The target is a bacterial GIY-YIG domain-containing protein.

Target sequence: MTSKTLNMSGPYAFTRDEIGKQVTSTSAGNYALGYMDKNTFIVCYVGRSDSDVCTRLQSHIGNHPKCNHFKYSYASSAKAAYEKECQNYHDFTPPENSIHPDQPSGNTRRWACPEGCQ

Starting binder: SAREVLLSMQDEMNYFANVAREIHRDHRNALISYAKTGGTAGHVINARRRFIRQMAKNEADHEANMRELELELARALQ

Predicted structure:
Amino acid sequence: MTSKTLNMSGPYAFTRDEIGKQVTSTSAGNYALGYMDKNTFIVCYVGRSDSDVCTRLQSHIGNHPKCNHFKYSYASSAKAAYEKECQNYHDFTPPENSIHPDQPSGNTRRWACPEGCQ
Amino acid sequence: SAREVLLSMQDEMNYFANVAREIHRDHRNALISYAKTGGTAGHVINARRRFIRQMAKNEADHEANMRELELELARALQ
Repeated sequence: MTSKTLNMSGPYAFTRDEIGKQVTSTSAGNYALGYMDKNTFIVCYVGRSDSDVCTRLQSHIGNHPKCNHFKYSYASSAKAAYEKECQNYHDFTPPENSIHPDQPSGNTRRWACPEGCQ
Repeated sequence: SAREVLLSMQDEMNYFANVAREIHRDHRNALISYAKTGGTAGHVINARRRFIRQMAKNEADHEANMRELELELARALQ
């Protein structure tokens, strides 16, 4: 049995004030932007921040007109966030992501994509 | 080995620089978004506080990681 899940908090309205209300810690993490189809969150975009997922979500405001909800989760490490972003990218094939997630540039000890594509 | 520790130091220095660039880029883009979509002075003030906090955290994390790697290098050279 295969089940695709984001394992994230939400969905919440994708607005400046809701992001500030919900994403209170300054931390690395993962996020998804999307919209609701009845009670199902439809994923449009997935991402990560190595530093502050709140500020990253704020930076997207106004740039994804079809995405009116978001989900997020904090990550324990940069590697964990990269691996989760890769998994989400492959699991949901979000239409607004055009490029596979990149590990940080210049990383000489490469992290592997969990799906084996890198 | 000393070679492996040196490679880890290079990765840490690159990671620190990349996170600093991300913090600056995201801050700028959030401010642009507030300006384009009617954000308030409160949004800008909070964004500055988060920016300062994350810059300080990145620097502290980098200093701690480099210190640990420097100790590892010293042990590898004994």

All structures here, and all verdicts on whether a change helps, harms or preserves binding, are computed rather than measured.

Q: With the starting binder as the reference, what does N29D in helix 1 do?

A: It underperforms by a wide margin in silico. Binder N29 rests against target S59, whereas the variant cannot be placed reliably on the target. Aspartate is similar in size, so its charge may be the difficulty in this background.

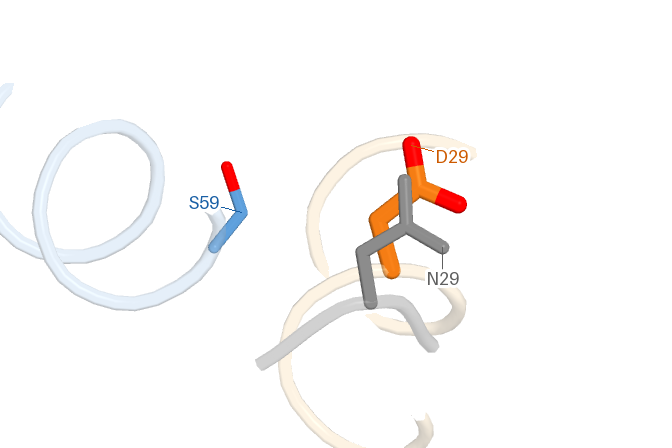
N29D beside target S59, with the old side chain gray, the new one orange and target residues blue. Each close-up shows one of several predicted models, with close polar atoms joined by dashes; the description keeps to bonds found in a majority of the models.

Q: How do D26E and A30I, both in helix 1, fare together?

A: The pair greatly underperforms. In the reference, D26 forms a salt bridge with target R56, and A30 lies against target Q58. The variant has no dependable docked structure. Both side chains grow, so crowding is plausible, but neither can be blamed individually.

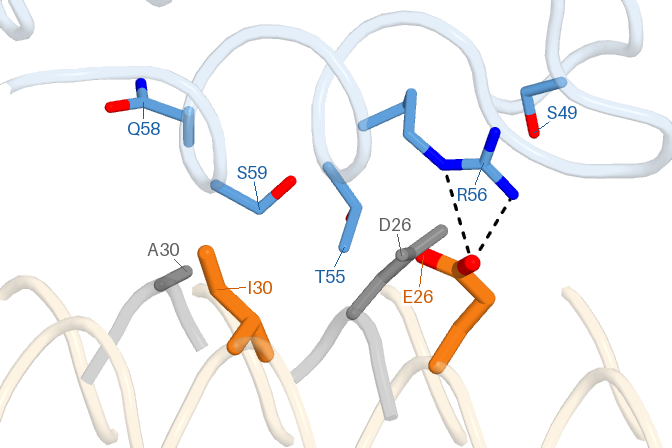
D26E and A30I with target S49, T55, R56, Q58 and S59.

Q: What happens with N29S?

A: This variant also underperforms severely, and its binding position is uncertain. Serine is neutral, so charge cannot explain both results at this position. The starting binder may depend on how asparagine's amide fits against target S59.

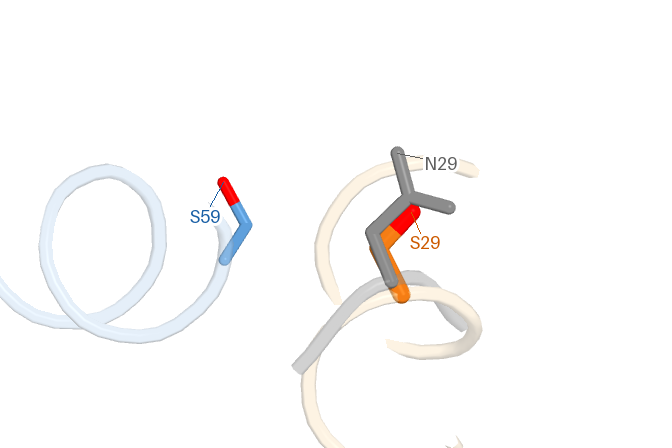
N29S beside target S59.

Q: What is the effect of D11T with T37K, toward opposite ends of helix 1?

A: The variant heavily underperforms in silico. Binder D11 hydrogen-bonds to target T108 and the R109 backbone, while binder T37 bonds to target R16. The new contacts cannot be modelled with confidence. Threonine may miss aspartate's bonds, and lysine may repel the arginine, but the two effects are not separated.

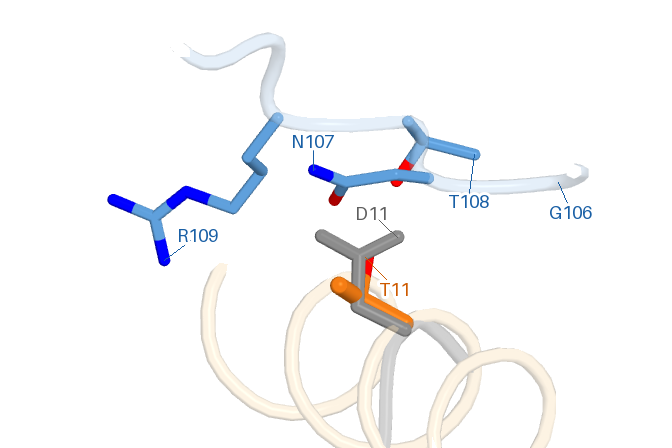
D11T, with the variant laid onto the reference pose, near target G106, N107, T108 and R109.

Q: How does E4A, early in helix 1, compare?

A: It underperforms the reference. Binder E4 only grazes target R109, yet the alanine variant has no reliable placement. Loss of a long-range charge attraction is possible, though so faint a contact does not explain the result.

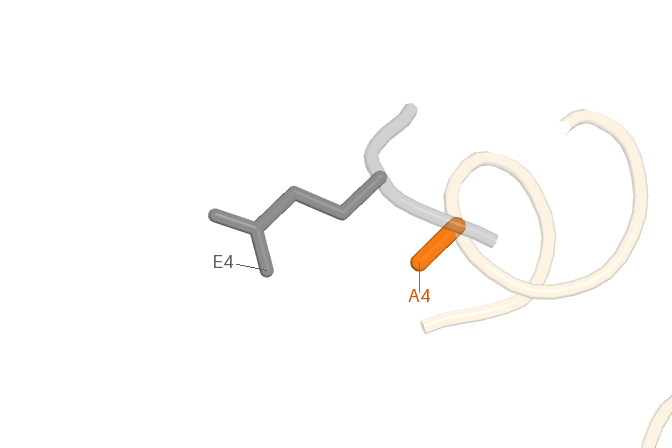
E4A, with no target residue close enough to draw.

Q: What does Y34I, late in helix 1, do?

A: It outperforms by a wide margin in silico and becomes the reference. Binder Y34 lies against target R16 and Q58, whereas I34 keeps only R16. Elsewhere, binder Q54 gains hydrogen bonds to target D52 and T55, while some contacts disappear, including binder R53's bond to target T26. The smaller, branched side chain may let the helices settle more favorably.

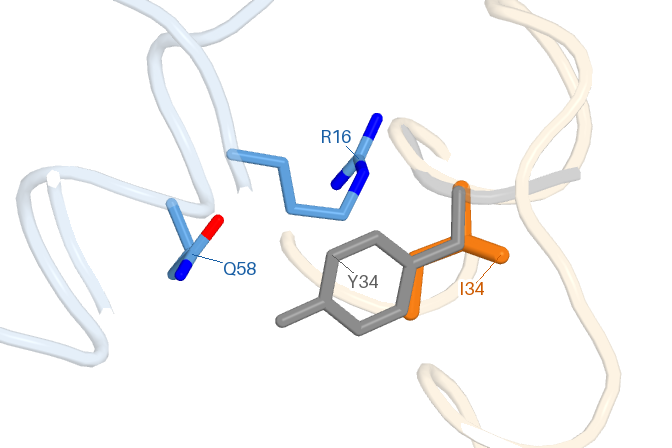
Y34I with target R16 and Q58.

Q: What follows from S8T in helix 1 together with R50E in helix 2?

A: The combination underperforms. Binder R50 forms a salt bridge with target D52, hydrogen-bonds to T26 and the S25 backbone, and touches C54. E50 keeps the bond to target T26 but brings negative charge close to D52. Binder T8 loses serine's faint contact with target R109. The charge reversal is the likelier cause, although it is not tested alone.

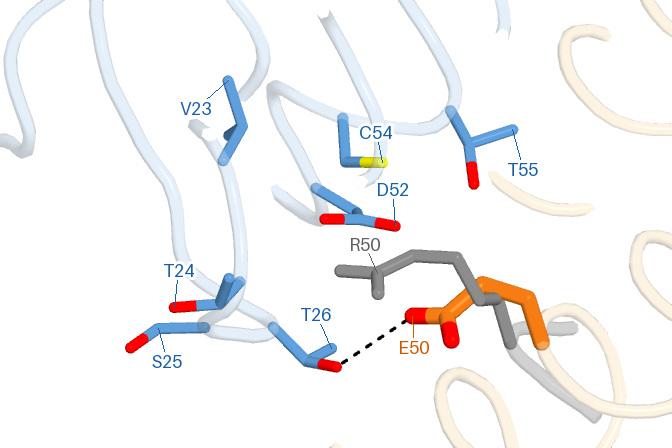
R50E among target V23, T24, S25, T26, D52, C54 and T55.

Q: How does Q54A in helix 2 fare?

A: It outperforms the reference and is carried forward. Binder Q54 hydrogen-bonds to target D52 and T55, while A54 merely brushes target T26 and D52. Binder A30 and S33 now meet target S59, although binder R50 loses its bond to target T26. Removing bulk may improve the overall fit, and hydrogen bonds do not always repay the cost of displacing water.

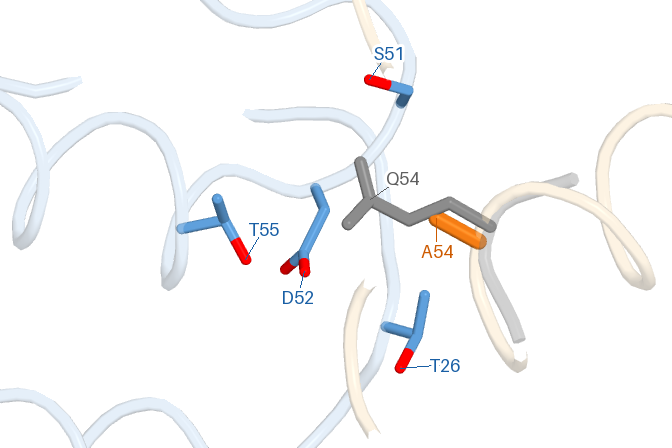
Q54A with target T26, S51, D52 and T55.

Q: What do A30G and T37L in helix 1 do together?

A: They underperform severely. In the reference, A30 touches target S59, and T37 bonds to target R16 while resting against I61. No trustworthy complex emerges for the variant. Glycine can destabilize a helix and leucine lacks threonine's hydroxyl, so either change could be responsible.

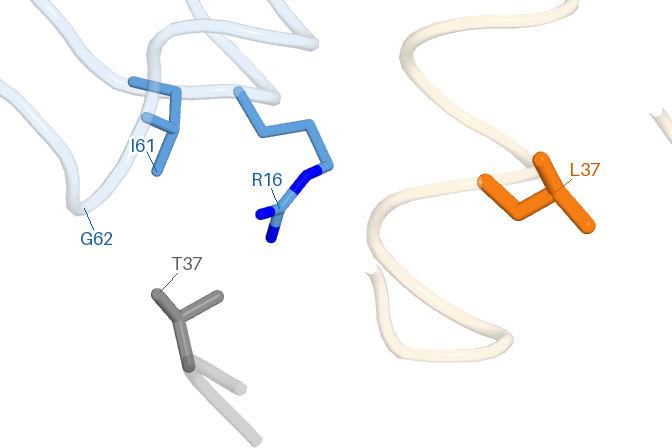
T37L, with the variant laid onto the reference pose, near target R16, I61 and G62.

Q: What is the result of H43K in helix 2?

A: In silico, it greatly underperforms. Binder H43 lies against target R16 and hydrogen-bonds to D17. Lysine still touches R16 and forms a salt bridge with D17, so the contacts do not explain the drop. A full positive charge beside the target's arginine may cost more than the bridge returns.

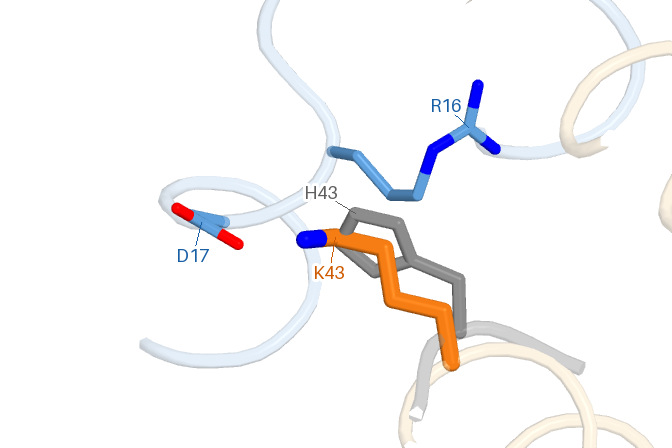
H43K with target R16 and D17.

Q: And what of H43N?

A: It performs on a par with the reference, which keeps H43. Asparagine stays against target R16 but loses the bond to D17, while binder R50 regains its bond to target T26. The D17 bond thus seems dispensable, and this position may prefer a neutral polar side chain to lysine.

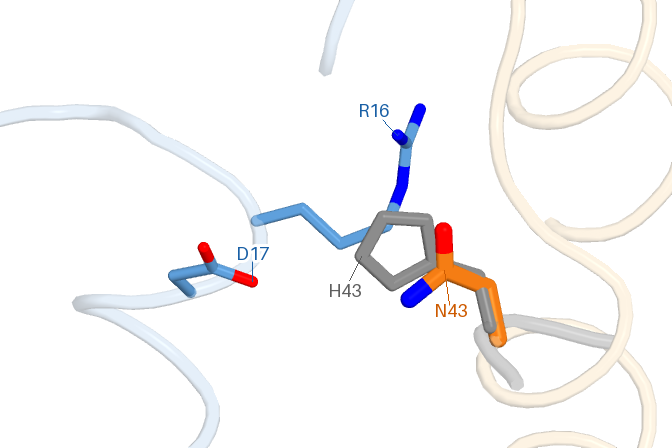
H43N with target R16 and D17.

Q: How do Y15L and N29D in helix 1 fare as a pair?

A: The variant outperforms in silico, and both changes join the reference. Binder Y15 sits against target A78 and P104, whereas L15 only skims these and W111. Binder position 29 grazes target S59 before and after. Binder S8 and D11 gain hydrogen bonds to target R109, suggesting a better fit along that loop. Neither change earns the credit alone, but N29D, so damaging in the starting binder, is acceptable in this background.

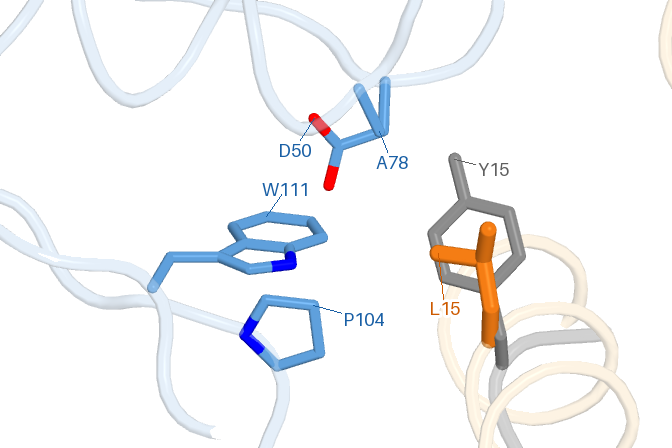
Y15L with target D50, A78, P104 and W111.

Q: What does N18S, midway along helix 1, do?

A: It roughly matches the reference and is not kept. Serine preserves the contact with target P104 but loses asparagine's hydrogen bond to the S105 backbone. A new bond from binder K36 to the backbone of target G62 may compensate.

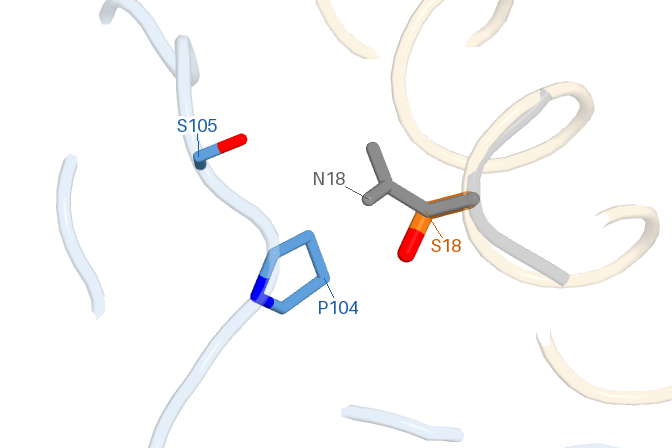
N18S with target P104 and S105.

Q: How does M9I in helix 1 compare?

A: The outcome is essentially unchanged, and M9 stays. Neither side chain makes a lasting contact with the target, which probably explains why this hydrophobic exchange matters little.

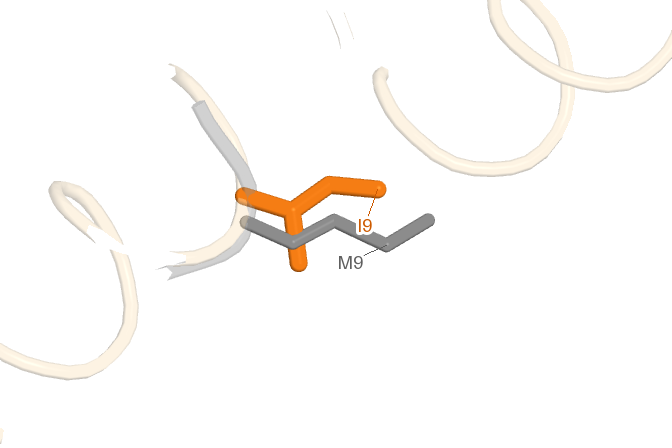
M9I, with no target residue close enough to draw.

Q: What happens when E22H in helix 1 accompanies K57N in helix 2?

A: Together they underperform. Binder E22 hydrogen-bonds to target S49, S51 and the backbone of D50 and S51, and forms a salt bridge with R56. Histidine retains only a light touch on target D50. Binder K57 rests against target T26, whereas N57 bonds to its backbone. Losing the glutamate's network probably outweighs relief from target D50's like charge, though the changes are not separated.

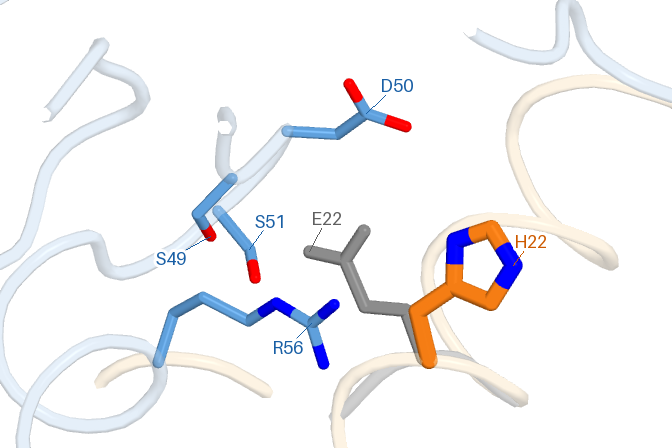
E22H with target S49, D50, S51 and R56.

Q: What is the effect of I34Y on the current reference?

A: It underperforms in silico. Tyrosine touches target Q58 as well as R16, but binder A30 loses target S59, and binder S33 loses its hydrogen bonds to target R16. The larger ring appears to gain its own contact at its neighbors' expense.

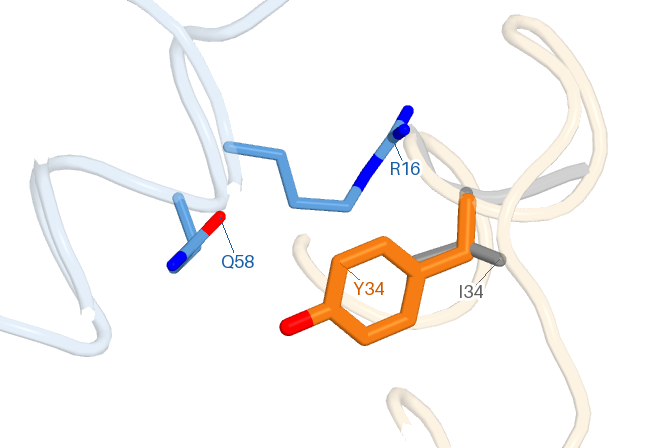
I34Y with target R16 and Q58.

Q: How does I34Y fare when combined with N18S?

A: This pair underperforms too. Binder S18 lacks the bond to target S105 and hardly reaches P104. Binder Y34 again adds target Q58, and binder A30 and S33 lose the same contacts as before, despite new backbone bonds from binder T37 and G38 to target R16. The single changes point to tyrosine as the likely cause.

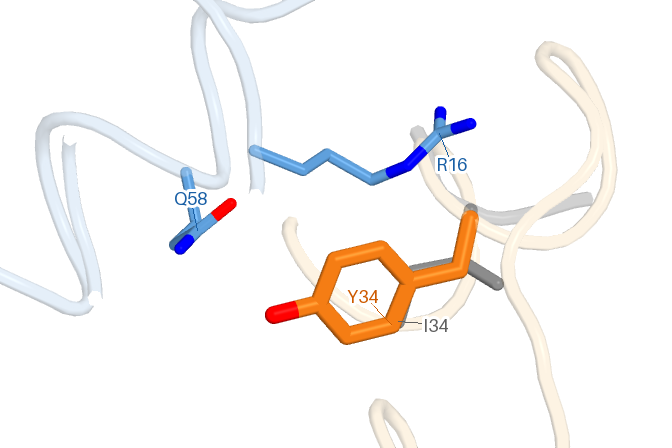
I34Y in the paired variant, with target R16 and Q58.

The best design overall carries Y15L, N29D, Y34I and Q54A, and it far outperforms the starting binder in silico.

Final binder: SAREVLLSMQDEMNLFANVAREIHRDHRDALISIAKTGGTAGHVINARRRFIRAMAKNEADHEANMRELELELARALQ

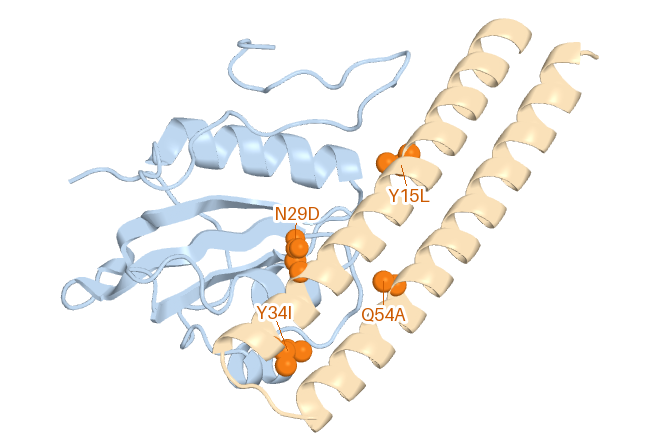
The final complex, with the target pale blue, the binder pale orange and side chains that differ from the start as orange spheres.

The predictions favor a largely polar interface carried by helix 1. Binder S8, D11, N14 and N18 hydrogen-bond along the target loop from S105 to R109, although serine also serves at position 18. Acidic binder residues E22 and D26 pair with target R56, while binder R50 in helix 2 supplies a positive partner for target D52. Around target R16, the favored binder has small hydroxyl side chains at 33 and 37, isoleucine at 34, and histidine or asparagine at 43. Alanine suits binder positions 30 and 54, and L15 with D29 is supported as a pair.

The predictions disfavor tyrosine at binder position 34, lysine at 43 and glutamine at 54, even though each makes plausible contacts. Replacing binder D11, E22, D26, A30, T37 or R50 also looks risky, on the evidence of paired changes, as does removing E4. Above all, they favor side chains that let the whole interface settle, even when that means giving up a local contact.